The target is a flavodoxin domain-containing protein from Eubacteriales.

Target sequence: MSPSAIVYASATGFTRRYADLLAERTGLPCFALGAVPGPARGAAVLYLGWLCAGGIKGLRKARARYKVQAVCAVGMSPAGTAYTDQVRAQNHLENLPFFYLRGGYAPERLTGLYRPMMSLMSRMVSKASVEDEGARAMQEAFAKGGDWVSAEQLSPVLDALTE

Starting nanobody, numbered sequentially along the chain: QVQLQESGGGLVQAGDSLRLSCTTSGSIDSNYIVGWFRQAPGEEREFGASITRDGETLYADSVKGRFTISRDNAKNTVYLQMNSLKAEDTAVYYCAAGNVLKGFPFGGLDYWGQGTQVTVSS

A model of the two together, with the target as the first chain:
């Protein structure tokens, strides 16, 4: 695939960090979704969005404006085949290259509705049994934040761009 | 495995009320949030309201004061009472349940109903 630009939507900065890393490695221009100036309507793009409620934020708007050639979803959870397949299906990405990238958790950067939502989630997690290793890991992330951004996760994306 | 079934959608007039129901396949544990999301034509799915097993609620600003989420744990059912409906409330309403320990709604596996159409004519 040969996109002419990178387009992203980011809430707390983790998606932007991946977009910036891709731009650095590829030399492609990089734009926030909706930026002016931005890519021309119909331009071929690589899109990165963050996950919320199974949806990749901004994807519908990006597909309406651009020729989206590949999609990266940035999420809080570790990667997994069942999870990745669910996201692909829910976003109708069966016929496009799709990549899951683990981002991070930075509650101090959240705004609007997401702040009380994360506050509620944090209270629920604090009461969970510590016997579950997944529960313990999530409790630590809610308490201290988490940052799992890595350039290594971009290797499959970079490989797909050179085809 | 959690299965969700919505009911109660339909066509109503602006100002009317409507009650949606979401029945889960069984008792869900305290780590799950059950909520209602909605998706208008051409728009992204957006949060409406959620409720915990203990009854703690959260509402989007666009519906606060008009919508009430509640649950009956004995019936494994979550309700969304929608009052003073407006044309902009027209959407497919989805019930969802997610485990916060697996990162719902920002990751992890989620369970979703099929959606129920609510249409508000003026």
């Amino acid at each position: 695939m040969s996109p002419s630009a990178i387009v992203y939507a980011s809430a707390t900065g983790f998606t932007r960090r991946y977009a910036d890393l891709l731009a650095e490695r590829t030399g492609l221009p990089c734009f926030a979704l909706g930026a002016v100036p931005g890519p021309a309507r119909g331009a071929a793009v690589l899109y990165l969005g963050w996950l919320c409620a199974g949806g990749i934020k901004g994807l519908r708007k990006a597909r309406a404006r651009y020729k989206v050639q590949a999609v990266c979803a940035v999420g809080m959870s570790p990667a997994g085949t069942a999870y990745t397949d669910q996201v692909r299906a829910q976003n109708h990405l069966e016929n496009l290259p799709f990549f899951y990238l683990r981002g991070g958790y930075a509650p101090e950067r959240l705004t609007g509705l997401y702040r009380p939502m994360m506050s509620l989630m944090s209270r629920m997690v604090s009461k969970a049994s510590v016997e579950d290793e997944g529960a313990r890991a999530m409790q630590e992330a809610f308490a201290k934040g988490g940052d799992w951004v890595s350039a290594e996760q971009l290797s499959p994306v970079l490989d797909a761009l050179t085809e | 495995q959690v299965q969700l079934q919505e009911s109660g959608g339909g066509l109503v007039q602006a100002g009317d009320s409507l009650r949606l129901s979401c029945t889960t396949s069984g008792s869900i544990d305290s780590n799950y949030i059950v909520g209602w999301f909605r998706q208008a034509p051409g728009e992204e799915r957006e949060f409406g309201a959620s409720i915990t097993r203990d009854g703690e609620t959260l509402y989007a600003d666009s519906v606060k004061g008009r919508f009430t989420i509640s649950r009956d744990n004995a019936k494994n059912t979550v309700y969304l009472q929608m009052n003073s409906l407006k044309a902009e409330d027209t959407a497919v309403y989805y019930c969802a349940a997610g485990n916060v320990l697996k990162g719902f709604p920002f990751g992890g596996l989620d369970y979703w109903g099929q959606g129920t159409q609510v249409t508000v004519s003026s």

All structures and binding effects described here come from computation rather than experiment.

## F104W and L109V

The first variant makes two mutations in CDR3, F104W and L109V, and is predicted to strengthen binding. The binder's Phe104 only grazes target Met121, whereas the larger tryptophan lies against both Met117 and Met121. Flexible methionines mould well around aromatic rings, which may explain the gain. At position 109, valine trades leucine's contact with target Gln86 for one with Ala53. The two effects cannot be separated, and both mutations enter the current lead.

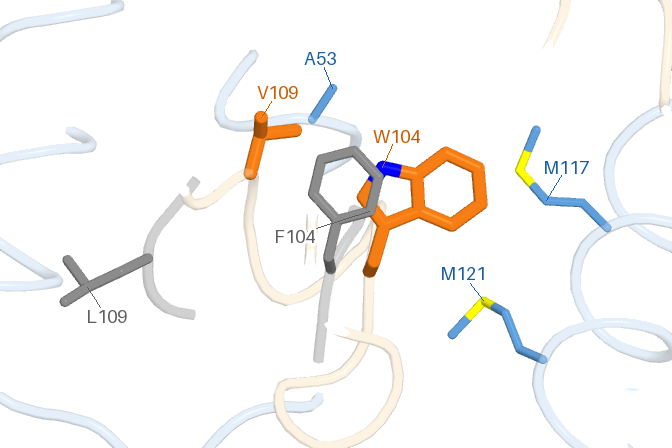
F104W and L109V near target Ala53, Met117 and Met121, with old side chains in gray (laid onto the new pose), new ones in orange and target residues in blue. In every panel, a dashed line is a polar contact in that particular model; the description keeps to bonds found in a majority of the models.

## L101W

Placing L101W in CDR3 gives a variant that underperforms in silico. Tryptophan keeps leucine's contacts with target Val125 and Ala128 and also reaches Ala135, Met138 and Gln139. However, the binder's Trp104 loses Met117. The bulky ring may gain its new neighbors by shifting the rest of the loop, so Leu101 stays.

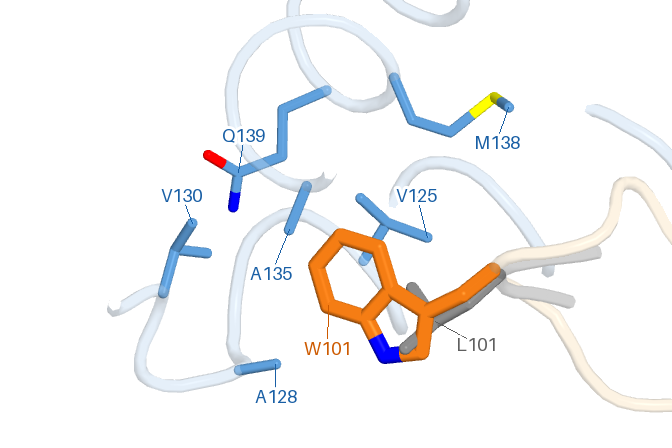
L101W among target Val125, Ala128, Ala135, Met138 and Gln139.

## P105L

The CDR3 mutation P105L leaves the ranking essentially unchanged. Like proline, leucine packs against target Cys52, Ala53 and Met117 and forms a backbone hydrogen bond with Ala53, although it no longer reaches Met121. Proline's rigid ring appears dispensable when another nonpolar side chain fills the space. The current lead keeps Pro105.

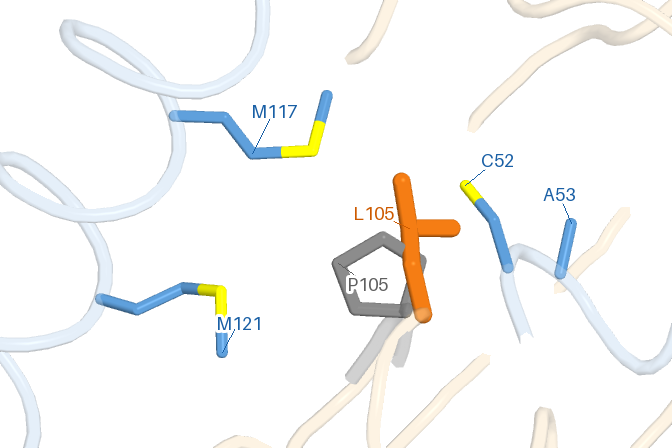
P105L beside target Cys52, Ala53, Met117 and Met121.

## V100P, F106W and G108R

Together, V100P, F106W and G108R are predicted to weaken binding sharply. In this remodelled CDR3, Pro100 touches target Met121 but gives up Val125, and Arg108 settles against Tyr83. Trp106 gains backbone hydrogen bonds to target Cys52 and Ala53, yet loses phenylalanine's packing with Trp50, Cys52 and Met76. The loop may be poorly seated, though no single mutation can be blamed. None is kept.

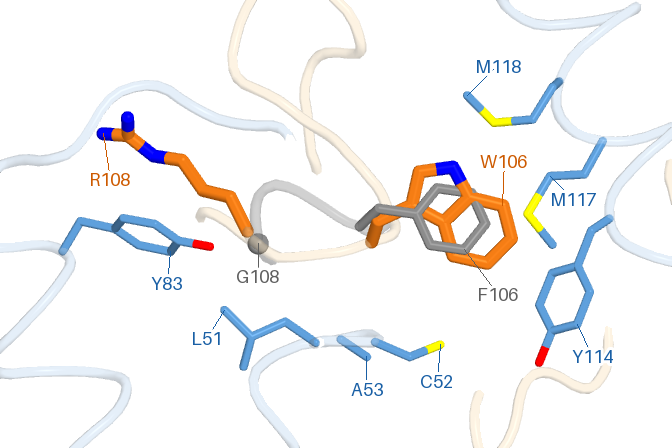
F106W and G108R with target Cys52, Ala53, Tyr83, Tyr114, Met117 and Met118.

## N31L, P105L and G107D

This variant combines N31L in CDR1 with P105L and G107D in CDR3, and it outperforms the current lead in silico. Leu31 packs against target Ala128, which asparagine only brushed, and Leu105 contacts Cys52, Tyr114 and Met117.

The biggest change is at position 107, where glycine offered just a backbone hydrogen bond to target Tyr83. Aspartate hydrogen-bonds to Ser77, Tyr83 and the backbone of Met76 and Ser77, while its own backbone pairs with Ala53 and Gly54. This polar network is a plausible source of the gain, but it is not tested alone. All three mutations carry forward.

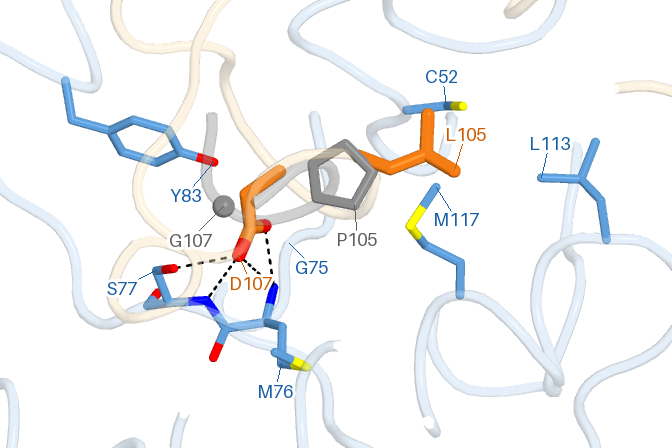
G107D and P105L near target Cys52, Met76, Ser77, Tyr83 and Met117.

## T52Y, L58W and D107Y

With T52Y and L58W in CDR2 and D107Y in CDR3, the design ranks far lower. No reliable binding pose emerges, so there are no new contacts to inspect. In the current lead, Thr52 rests on target Leu120 and Met124, Leu58 rests on Pro116 and Met117, and Asp107 holds the polar network. Large aromatics could crowd any of these sites, and all three are dropped.

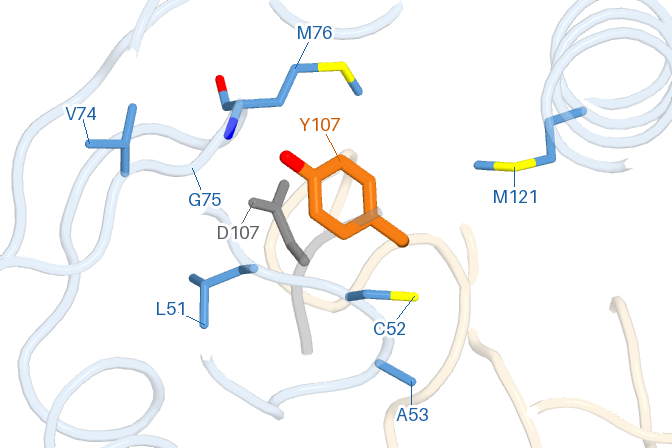
D107Y laid onto the earlier design's pose, near target Leu51, Cys52, Ala53, Gly75 and Met76.

## L31N and V34M

Two CDR1 mutations, the reversion L31N and V34M, make no appreciable difference in silico. The restored asparagine loses leucine's packing on target Ala128, though the binder's Leu101 picks up that contact. Neither valine nor methionine at position 34 touches the target consistently. This suggests that Leu31 contributed little to the earlier gain. The current lead is unchanged.

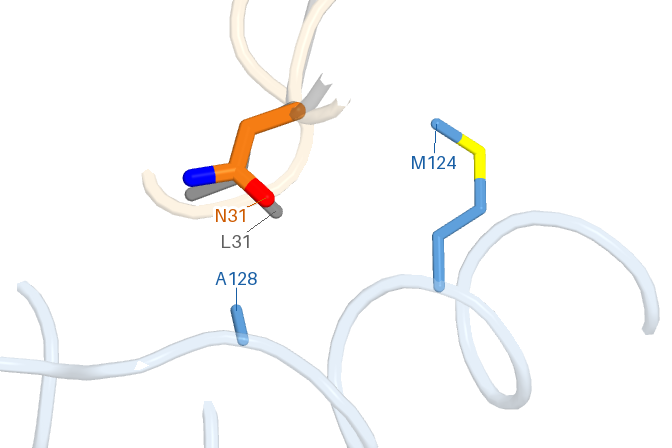
L31N next to target Met124 and Ala128.

## W104S

On its own, W104S in CDR3 is predicted to weaken binding greatly. Tryptophan covers target Met117 and Met121, while serine scarcely reaches Met121. Its neighbors suffer too: the binder's Leu105 loses Cys52 and Tyr114, and Phe106 loses Met121. The large ring seems both to bury the methionines and to brace the loop, and it stays.

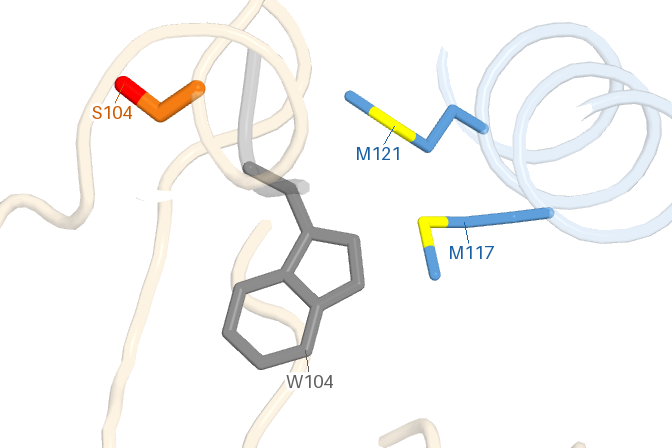
W104S facing target Met117 and Met121.

## G108T

A single CDR3 mutation, G108T, ranks higher and joins the current lead. Glycine makes only glancing contact with target Ala53, Gly54 and Tyr83, whereas threonine packs against Gly54 and Tyr83. A compact, branched side chain probably fills a small gap here, and it may also make the loop less flexible.

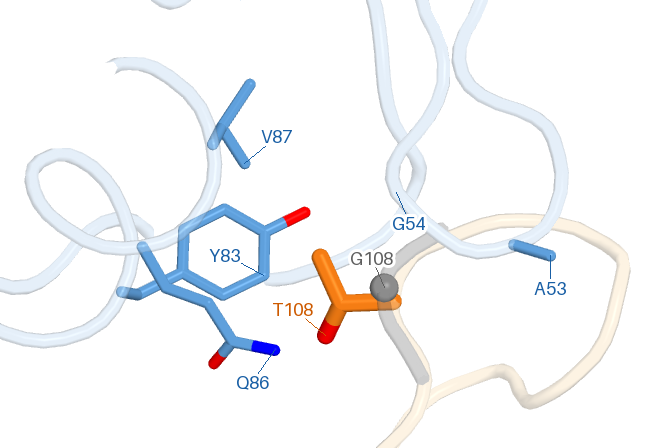
G108T among target Ala53, Gly54, Tyr83, Gln86 and Val87.

## T52L, L101E and L105S

The combination of T52L, L101E and L105S underperforms by a wide margin in silico. Leu52 keeps target Met124 but loses Leu120. Glu101 makes no lasting contact where leucine met Val125, Val130, Ala135 and Gln139, and Ser105 gives up Cys52, Tyr114, Met117 and the backbone bond to Ala53.

A salt bridge appears between binder Asp54 and target Lys127, but it apparently cannot offset the lost nonpolar packing. The individual costs are unknown, and the variant is set aside.

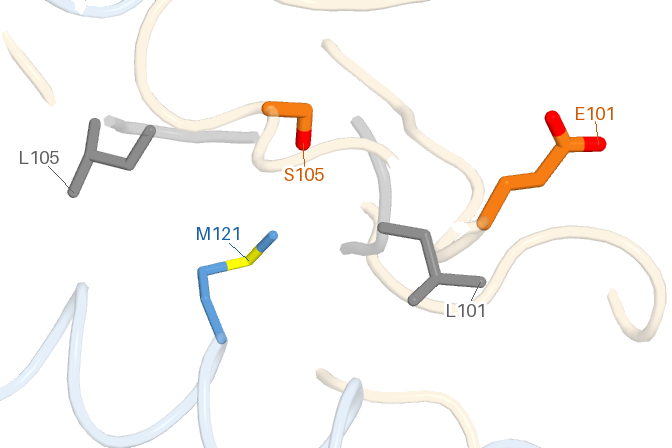
L105S and L101E with target Met121, the old binder laid onto the new pose.

## D107S

Changing CDR3 by D107S is predicted to strengthen binding. Serine retains the hydrogen bonds to target Ser77 and Tyr83 and the backbone pairing with Ala53 and Gly54. It loses aspartate's bonds to the Met76 and Ser77 backbone, while the binder's Thr108 gains contact with Gln86.

Burying a carboxylate means stripping away tightly held water, so a neutral hydroxyl may supply the useful bonds at lower cost. Ser107 becomes part of the current lead.

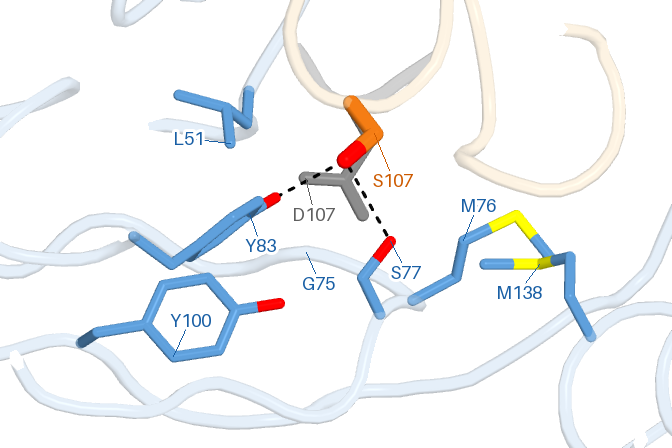
D107S near target Gly75, Met76, Ser77 and Tyr83.

## L101N

The variant carrying L101N in CDR3 ranks lower. Asparagine forms a hydrogen bond with target Asp132 but abandons leucine's packing on Val125, Ala128 and Ala135. The binder's Val100 also loses Met121. A polar bond seems a poor exchange on this nonpolar patch, and since tryptophan also fell short, size probably matters too. Leu101 remains.

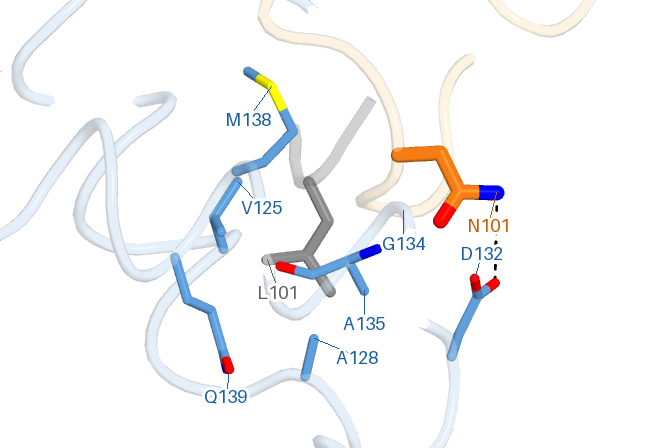
L101N with target Val125, Ala128, Asp132 and Ala135.

## G103I

G103I, also in CDR3, is predicted to weaken binding substantially. Isoleucine packs against target Met121, which glycine hardly touches, but the binder's Trp104 loses both Met117 and Met121 and contacts Met76 instead. Glycine may leave room for the tryptophan, or allow a backbone shape that a branched residue resists. The current lead retains Gly103.

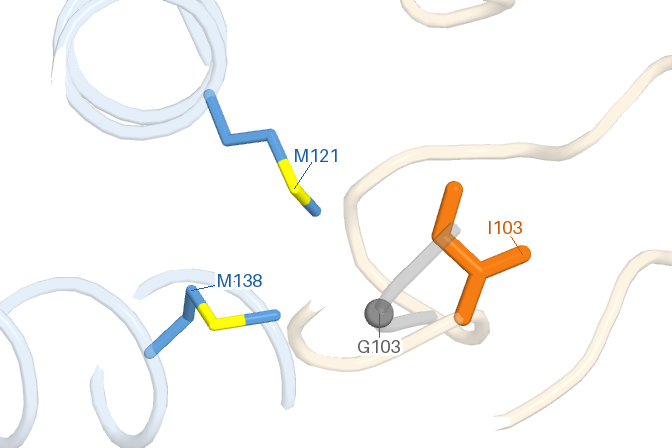
G103I beside target Met121 and Met138.

## L31M and F106Y

Pairing L31M in CDR1 with F106Y in CDR3 underperforms in silico. Met31 extends leucine's contact with target Ala128 to Met124 and Val125. Tyr106 keeps Met118 and Met121 but exchanges Leu110, Tyr114 and Met117 for Met76 and Phe142. The added hydroxyl may be unwelcome in this hydrophobic pocket, although the pairing leaves that uncertain. Neither mutation is adopted.

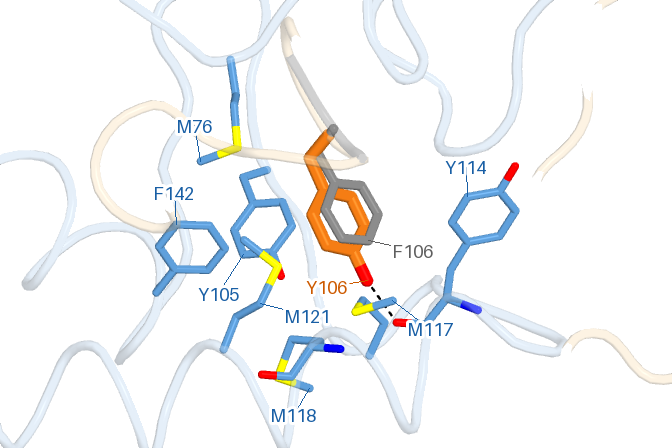
F106Y among target Met76, Tyr114, Met117, Met118, Met121 and Phe142.

## T52Y and V109Y

Introducing T52Y in CDR2 and V109Y in CDR3 sends the design far down the ranking, without a dependable pose. In the current lead, Thr52 lies on target Leu120 and Met124, while Val109 packs against Ala53 and makes a backbone hydrogen bond to Gln86. Either tyrosine might be too large for its site. Both are discarded.

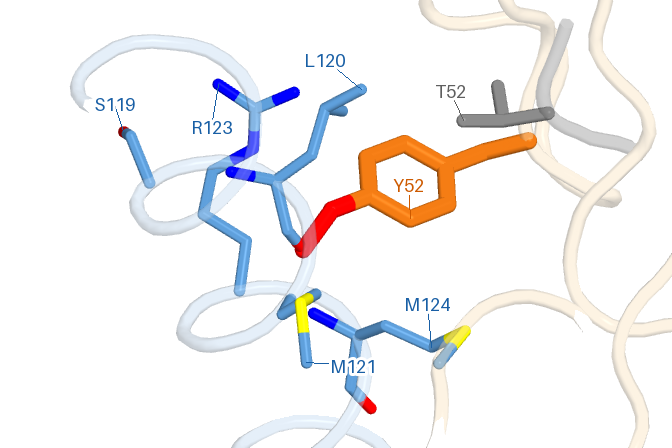
T52Y near target Leu120, Met121, Arg123 and Met124.

## L31F, Y32W and L58V

Next come L31F and Y32W in CDR1 with L58V in CDR2, and the variant is predicted to bind much more weakly. Trp32 gains packing on target Met124 and Ala128, but Phe31 finds no stable contact and the shorter Val58 loses Pro116. Elsewhere, binder Ile33 loses Met124, and Phe106 moves from Met117 and Met121 toward Trp50 and Met76. The changes may disturb how the nanobody sits on the helix, and none carries forward.

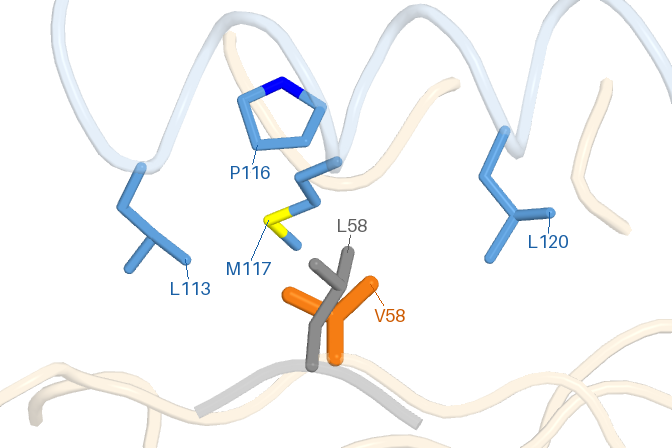
L58V facing target Leu113, Pro116, Met117 and Leu120.

## V109Y

Tested alone, V109Y ranks far lower, and the complex has no trustworthy pose. Valine fits against target Ala53 with its backbone bonded to Gln86, and a tyrosine ring may simply not fit there. This mutation is enough to account for the earlier result with T52Y, whose own effect remains unknown. Val109 stays.

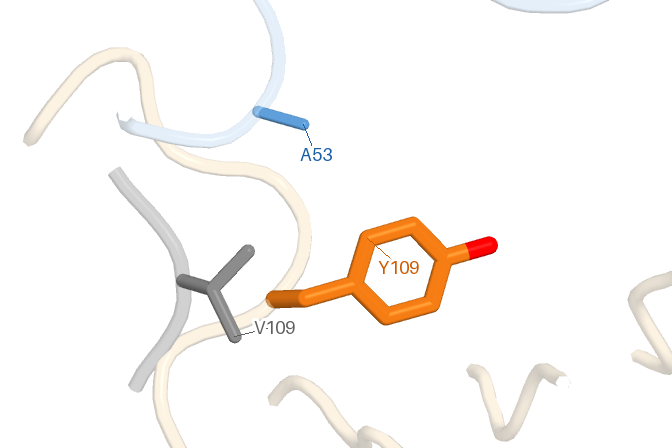
V109Y next to target Ala53.

## What the target wants

The best design overall carries N31L, F104W, P105L, G107S, G108T and L109V. It ranks far above the starting nanobody, with a confidently predicted interface.

Final sequence: QVQLQESGGGLVQAGDSLRLSCTTSGSIDSLYIVGWFRQAPGEEREFGASITRDGETLYADSVKGRFTISRDNAKNTVYLQMNSLKAEDTAVYYCAAGNVLKGWLFSTVDYWGQGTQVTVSS

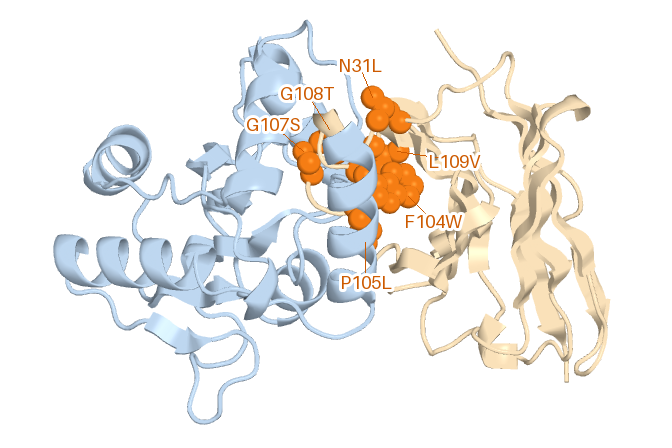
The final complex, with the target in pale blue, the binder in pale orange and side chains that differ from the start as orange spheres.

The predictions favor a CDR3 that lays hydrophobic side chains over the target's methionine-rich helix, from Tyr114 to Val125. In the binder, that means a large aromatic at 104, phenylalanine at 106, leucine or proline at 105 and leucine at 101 beside Val100, with glycine preserved at 103.

Further along CDR3, the predictions favor compact residues. Neutral Ser107 hydrogen-bonds to target Ser77 and Tyr83, Thr108 fills the space by Gly54 and Tyr83, and Val109 fits against Ala53. The binder's Thr52, Leu58 and framework Phe47 add packing along the helix, and Glu56 forms a salt bridge with target Arg123, though none of these is tested alone. Position 31 appears less important.

The changes to avoid, by these predictions, are a polar or oversized residue at 101, a bulky one at 103, a small one at 104 and tyrosine at 109. Extra contacts at one position tend not to pay when they pull Trp104 or Phe106 off the target's methionines.